# Editing a minibinder against a Variovorax transcriptional repressor

The target is a transcriptional repressor from Variovorax sp. PDC80.

Target sequence: MRHAVRTRTDPRHVPLELEILAESARNRSVAKFFQRADRAIHEKIEGVVEAIPSARGLSAAELEATIDVIVAMSDGLVFRAVGNPKMNKEEVGKVMQRVVRFLVEDRKS

Starting binder sequence: SEAEELKEEAKELKEELKEALKEFKEFKKSGEKGDKEKKKKLKNKLYKIFIEILILLYNPAYSEVAKEIDDLDELADVARVALNN

Computed backbone of the complex, before any changes:
């Protein structure tokens, strides 16, 4: 999570991320590349989450949705960097880590 | 090692980006600059490379290869600006 916060809010990268997203929304060829990359990232995160013993109670549908929420949270950092450039990245990273831990490890039985 | 693999990937993307940007710039200078299909094809090629760069940046080992990525980021920004002109 700390790497995602620093990378996704880095002013050197934010314009590139925003332009890729905007172009993907209006260009089917670019959208296909973006969707392929998204699936690859999703598969990597899935592999990491599946290795955690507490995740074994998740159905395939629950796991996929959990990963979508985690990715959506990380994607939203790009918007936050534009909307709040003075954002406390260290504190945000700590809170995001807690949320991810709750979603994967600290679920109700 | 994963850091060395990432370093090599960054170098490969930089070379791909250089070649694609050169091709796009030559297209803009040529008598073909009114060819919408060729322009779209070159633009899509650049965006594919941009997406691959983003994937590289998401790797947690990125911090170990930050110097190689700095050059790639700078070139990507030049290419992004060129696309919008």
């Amino acid at each position: 999570m700390r790497h995602a916060v620093r990378t996704r809010t880095d002013p050197r990268h934010v314009p590139l991320e925003l332009e890729i997203l905007a172009e993907s929304a209006r260009n089917r060829s670019v959208a296909k590349f973006f969707q392929r990359a998204d699936r690859a990232i999703h598969e990597k995160i899935e592999g990491v989450v599946e290795a955690i013993p507490s995740a074994r109670g998740l159905s395939a549908a629950e796991l996929e949705a959990t990963i979508d929420v985690i990715v959506a949270m990380s994607d939203g950092l790009v918007f936050r960097a534009v909307g709040n450039p003075k954002m406390n990245k260290e504190e945000v990273g700590k809170v995001m880590q807690r949320v991810v831990r709750f979603l994967v490890e600290d679920r109700k039985s | 090692s994963e850091a060395e693999e990432l370093k090599e990937e960054a170098k490969e993307l930089k070379e791909e980006l250089k070649e694609a940007l050169k091709e796009f710039k030559e297209f803009k200078k040529s008598g073909e600059k009114g060819d919408k299909e060729k322009k779209k094809k070159l633009k899509n090629k650049l965006y594919k490379i941009f997406i691959e760069i983003l994937i590289l940046l998401y790797n947690p080992a990125y911090s170990e290869v930050a110097k190689e990525i700095d050059d790639l980021d700078e070139l990507a920004d030049v290419a992004r600006v060129a696309l919008n002109n």

All structures and binding changes described here are computed predictions, not measurements.

## Variant 1: Y58Q

Binder Tyr58, in helix 2, hydrogen-bonds to target Arg8 and Glu17 and lies against Arg8 and Ile41. The prediction for Y58Q is that it enhances binding.

Gln58 only grazes target His3, Arg8 and Ile41, while binder Asp73 gains a salt bridge to target Arg12. Removing the bulky ring may let neighboring residues settle more favorably. This variant becomes the parent, the best design so far and the basis for further edits.

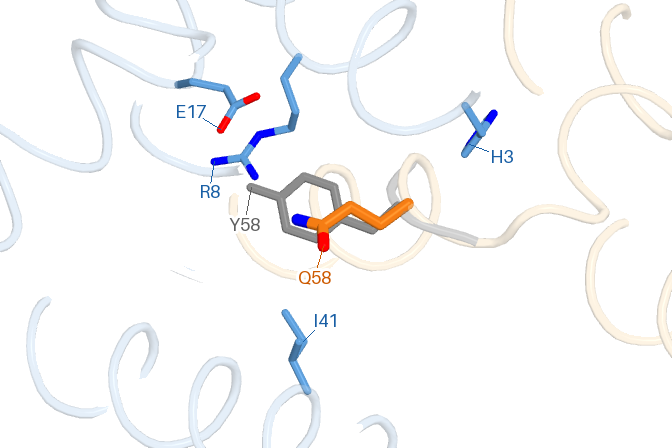
Y58Q near target His3, Arg8, Glu17 and Ile41, with the old side chain gray, the new one orange and target residues blue. These views use one predicted model apiece and draw its polar contacts as dashes; the text follows the consensus of the predictions, so the two can differ.

## Variant 2: K48L and L54I

In helix 2, binder Lys48 rests on target Phe33, and binder Leu54 on target Glu17 and Ile20. In summary, the pair is a neutral change in the model.

Leu48 keeps the Phe33 contact, and Ile54 adds target Leu16. Target Glu19 gains a hydrogen bond from binder Tyr47 but loses its salt bridge to binder Arg80, so gains and losses may cancel. The parent stays.

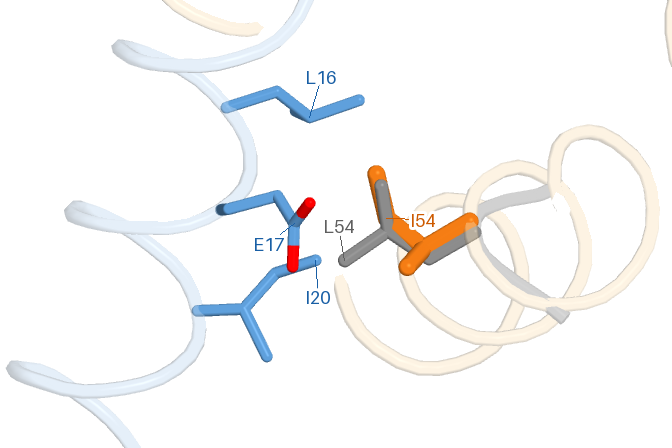
L54I beside target Leu16, Glu17 and Ile20.

## Variant 3: Y47L and K48R

Binder Tyr47, in helix 2, covers target Ile20, Glu23 and Val30, while its neighbor Lys48 meets target Phe33. In essence, these edits push predicted binding sharply downward.

Arg48 still meets Phe33, but Leu47 no longer reaches Ile20, and binder Lys43 sits near the like-charged target Arg26. Leucine may be too small for this patch, although the pair does not isolate either edit. Neither is kept.

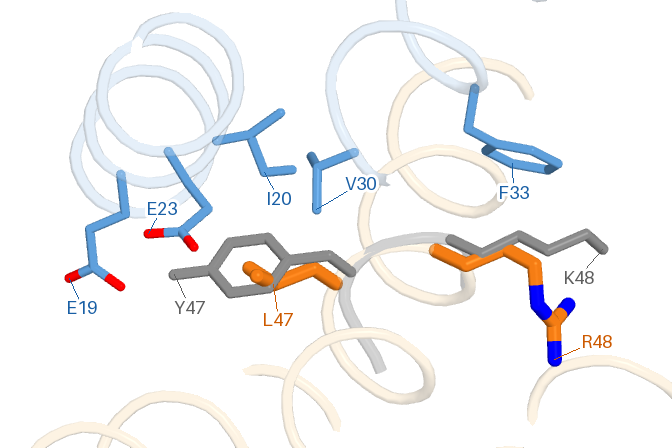
Y47L and K48R with target Glu19, Ile20, Glu23, Val30 and Phe33.

## Variant 4: K43E and Y47F

Binder Lys43 forms a salt bridge with target Glu23, one helical turn from where binder Tyr47 covers target Ile20, Glu23 and Val30. The variant is expected to bind less avidly than the parent.

Phe47 preserves the ring's packing and adds target Glu19, whereas Glu43 finds no lasting partner. An acid near Glu23 may be unfavorable, or the missing tyrosine hydroxyl may matter. Both edits are dropped.

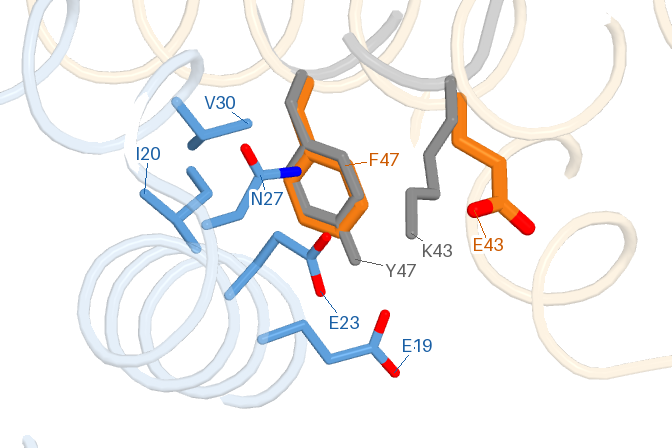
Y47F and K43E among target Glu19, Ile20, Glu23, Asn27 and Val30.

## Variant 5: Y47E

Glutamate replaces the binder's Tyr47 ring over target Ile20, Glu23 and Val30. In the model, Y47E seems to hurt binding severely.

The binder can no longer be placed reliably, so no new contacts can be read. A carboxylate probably suits neither the hydrophobic patch nor the acidic Glu23. The parent keeps Tyr47.

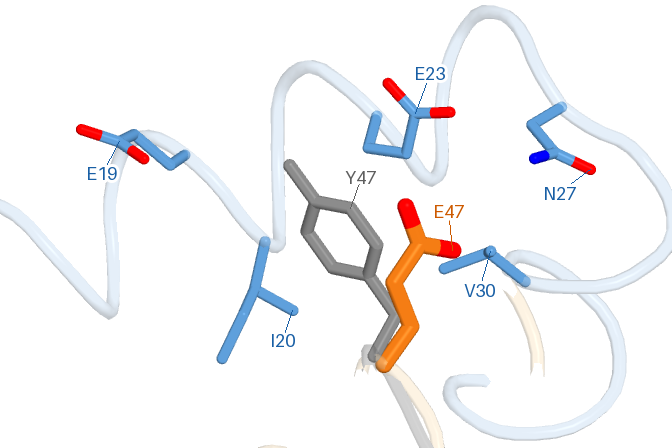
Y47E laid onto the parent's pose, near target Glu19, Ile20, Glu23, Asn27 and Val30.

## Variant 6: K48R

Binder Lys48, which leans on target Phe33, now changes alone. Predicted engagement of the target persists essentially unchanged.

Arg48 makes the same contact, plausibly because lysine, arginine and leucine all offer the ring an aliphatic surface. This points to Y47L as the main liability in variant 3. The parent is retained.

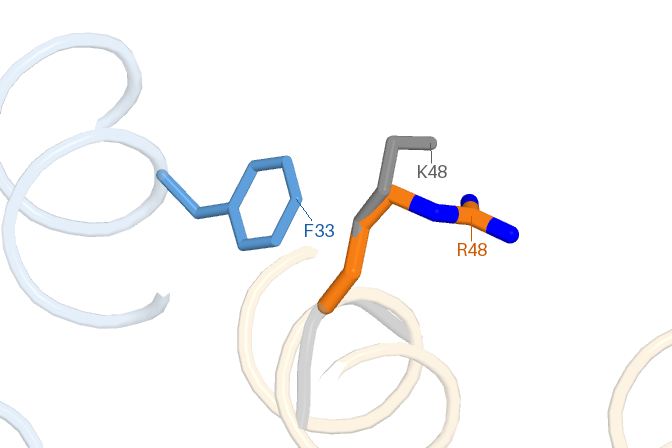
K48R against target Phe33.

## Variant 7: I51L and N84R

Binder Ile51, in helix 2, nestles among target Ile20, Phe33 and Phe34, and binder Asn84, in helix 4, hydrogen-bonds to target Glu19. The prediction for the pair is reduced binding.

Leu51 keeps its partners and Arg84 forms a salt bridge to Glu19, but binder Lys43 loses its bridge to target Glu23, and binder Tyr47 leaves Ile20. Altered branching at position 51 may shift the helix, though either edit could be responsible. Neither goes forward.

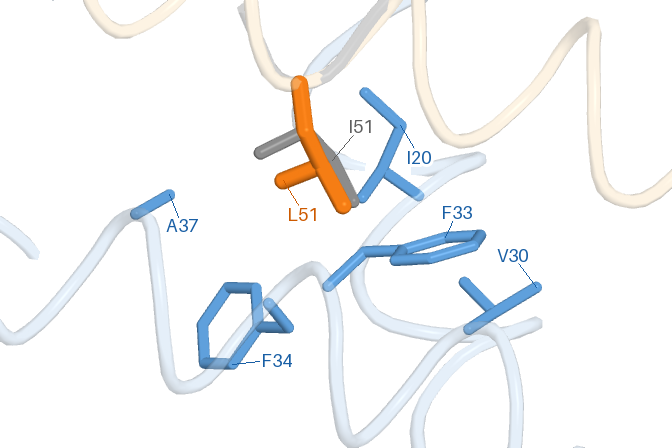
I51L among target Ile20, Val30, Phe33, Phe34 and Ala37.

## Variant 8: Y47A and R80G

Binder Tyr47 contacts target Ile20, Glu23 and Val30. Binder Arg80, in helix 4, lies along target Pro15 and Leu16 and pairs with Glu19. Taken together, the edits are a major predicted setback.

No dependable binding arrangement emerges. Both edits strip away large contacting side chains, and glycine may also loosen helix 4. The parent stands.

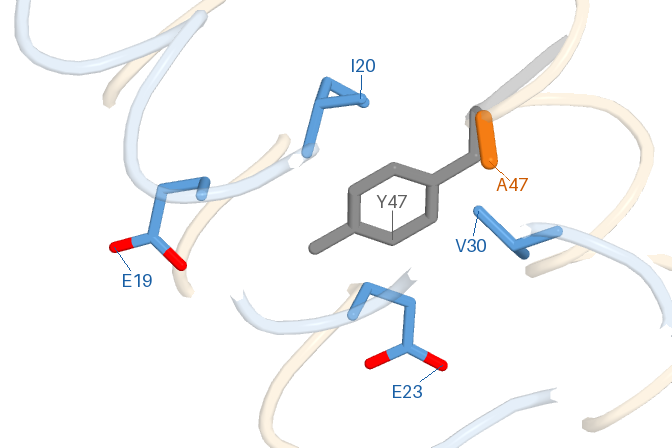
Y47A with target Glu19, Ile20, Glu23 and Val30.

## Variant 9: I51W and I55Y

In helix 2, binder Ile51 touches target Ile20, Phe33 and Phe34, and binder Ile55 touches target Ala37. Put simply, the edits drive computed binding far downward.

Trp51 adds a hydrogen bond to target Ser24, and Tyr55 extends to target Ala40 and Ile41, while binder Lys43 loses its salt bridge. Despite their extra contacts, the large rings may crowd a surface suited to smaller side chains. Both are discarded.

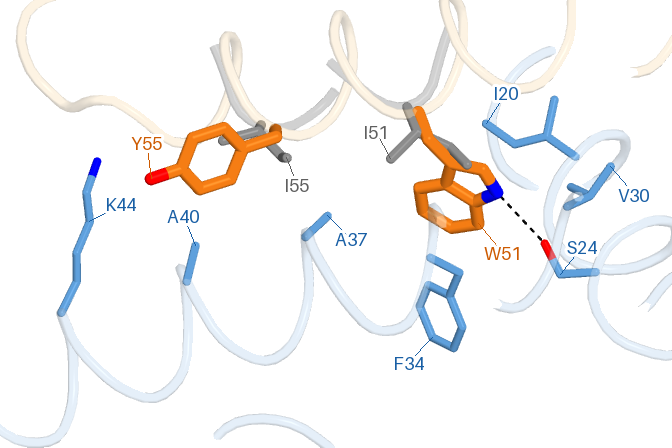
I51W and I55Y with target Ile20, Ser24, Val30, Phe34, Ala37, Ala40 and Lys44.

## Variant 10: I51L

Binder Ile51, set against target Ile20, Phe33 and Phe34, is the only residue edited. This variant is predicted to bind less avidly than the parent.

Leu51 keeps those partners, and contacts appear elsewhere, including binder Leu54 with target Leu16. The contacts do not explain the decline, but isoleucine's shape may simply fit better. Ile51 stays.

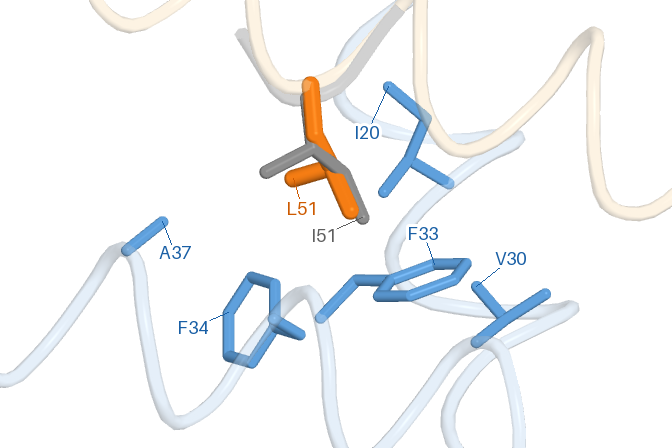
I51L alone, with target Ile20, Val30, Phe33, Phe34 and Ala37.

## Variant 11: K43Q and Q58H

Binder Lys43 pairs with target Glu23, and binder Gln58 brushes target His3, Arg8 and Ile41. As modelled, these edits seem to hurt binding.

His58 hydrogen-bonds to Arg8, but Gln43 has no stable contact, and binder Arg80 loses target Leu16 and its bridge to Glu19. The lost charge pairs may outweigh the gains, or a ring at position 58 may again fit poorly. The parent is unchanged.

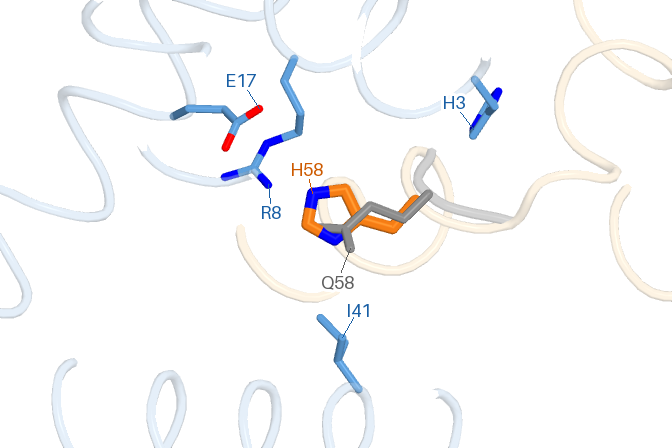
Q58H near target His3, Arg8, Glu17 and Ile41.

## Variant 12: R80Q

Binder Arg80 stretches across target Pro15 and Leu16 to a salt bridge with Glu19. With R80Q, predicted engagement of the target wanes.

Gln80 still touches Leu16 and Glu19 but gives up Pro15 and the bridge, and binder Asn84 loses its hydrogen bond to Glu19. Arginine's length and charge probably both contribute, and it remains in the parent.

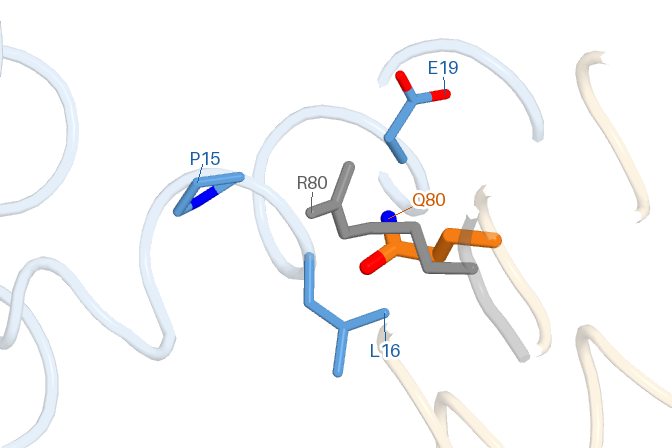
R80Q beside target Pro15, Leu16 and Glu19.

## Variant 13: Y47K

Lysine takes the place of binder Tyr47, which lies on target Ile20, Glu23 and Val30. The prediction is greatly reduced binding.

The model finds no convincing placement for the binder. Lysine could in principle pair with Glu23, but both charges fare badly here, suggesting that the site needs a broad aromatic surface. The edit is dropped.

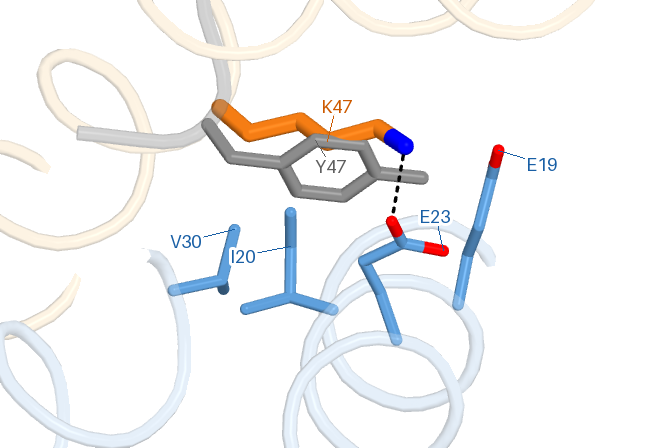
Y47K with target Glu19, Ile20, Glu23 and Val30.

## Variant 14: P60V

Binder Pro60, at the start of helix 3, makes only glancing contact with target His3. In sum, P60V is a large computed setback.

Val60 touches His3 just as lightly, and binder Asn59 gains a hydrogen bond to target Lys44, so contacts do not account for the result. Proline may hold the turn between helices 2 and 3 in shape. It is retained.

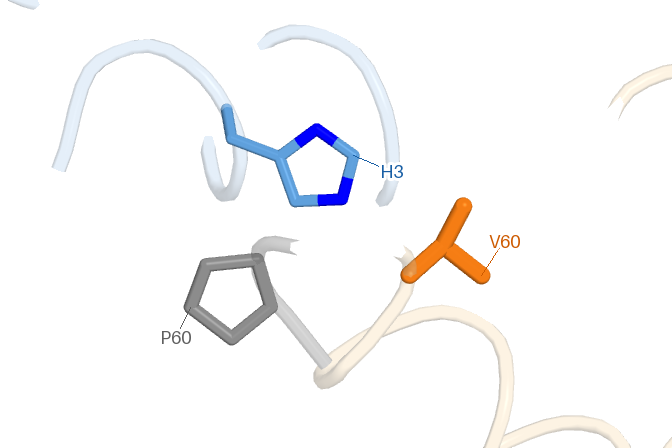
P60V near target His3, with the parent binder laid onto the new pose.

## Variant 15: L54M and A76V

Binder Leu54 rests on target Glu17 and Ile20, while binder Ala76, in helix 4, scarcely reaches target Leu16. In essence, the edits push predicted binding upward.

Met54 additionally reaches target Phe34, and Val76 sits against Leu16. Binder Ile55 and Gln58 gain packing with target Ile41 and Arg8, respectively, although binder Asn84 loses its hydrogen bond. Modestly greater hydrophobic reach probably fills gaps, but the credit cannot be divided. This variant becomes the parent.

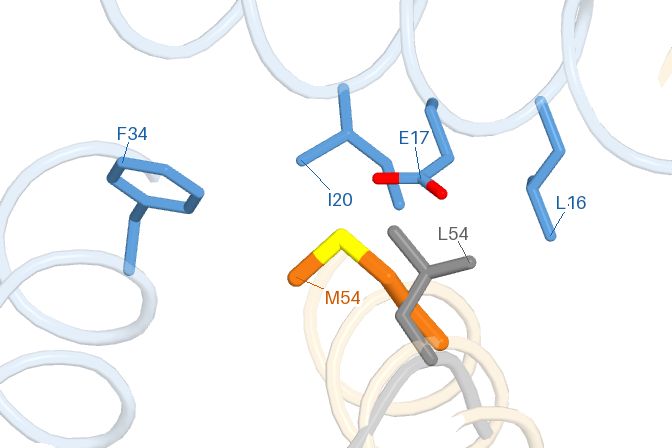
L54M among target Leu16, Glu17, Ile20 and Phe34.

## Variant 16: F50L and Y62F

Binder Phe50, in helix 2, contacts target Leu16 and Ile20, and binder Tyr62, in helix 3, contacts target His3, Thr7 and His13. The variant is expected to bind more avidly than the parent.

Leu50 keeps only Leu16, and Phe62 has no persistent contact. Binder Gln58 gains a hydrogen bond to target Glu17, while other contacts disappear, including binder Lys43's salt bridge and binder Tyr47's contact with Ile20. These changes do not readily explain the gain, though reduced bulk may ease the fit. Both edits are kept.

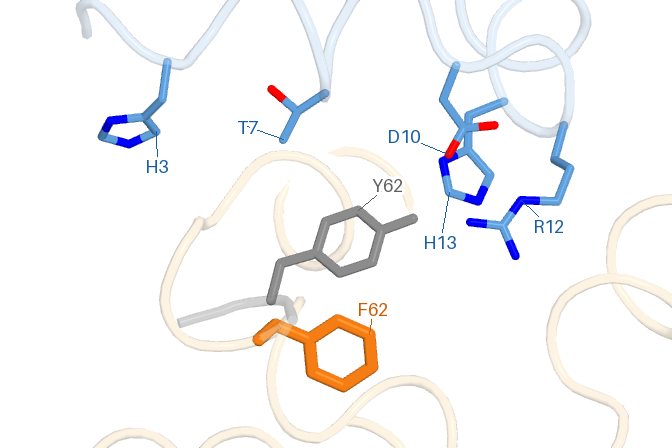
Y62F near target His3, Thr7, Asp10, Arg12 and His13.

## The final design and what the target favors

Variant 16 is the best design overall. It carries F50L, L54M, Y58Q, Y62F and A76V, and it is predicted to bind far better than the start, with a confidently modelled interface.

Final binder sequence: SEAEELKEEAKELKEELKEALKEFKEFKKSGEKGDKEKKKKLKNKLYKILIEIMILLQNPAFSEVAKEIDDLDELVDVARVALNN

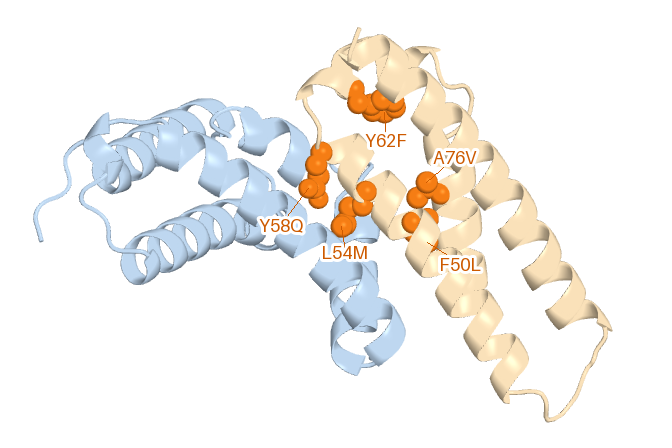
The final complex, with the target pale blue, the binder pale orange and side chains that differ from the start as orange spheres.

The predictions favor a binder whose helix 2 fits closely over target Leu16, Ile20, Val30, Phe33, Phe34 and Ala37. That means an aromatic residue at binder position 47, with tyrosine best supported, and isoleucine at 51, flanked by aliphatic side chains such as Leu50 and Ile55. Met54 with Val76 is favored as a pair, as is Leu50 with Phe62, while position 48 tolerates lysine, arginine or leucine.

Around this core, the predictions favor binder Gln58 near target Arg8 and Glu17, proline at binder position 60, and the long, positive binder Arg80 opposite target Glu19. Binder Asn44, Leu57 and Asp73 also contact the target but remain untested. The edits to avoid are small or charged residues at 47, leucine at 51, large rings at 51 and 55 together, and loss of Pro60 or Arg80. Extra contacts alone are a poor guide to predicted binding against this target.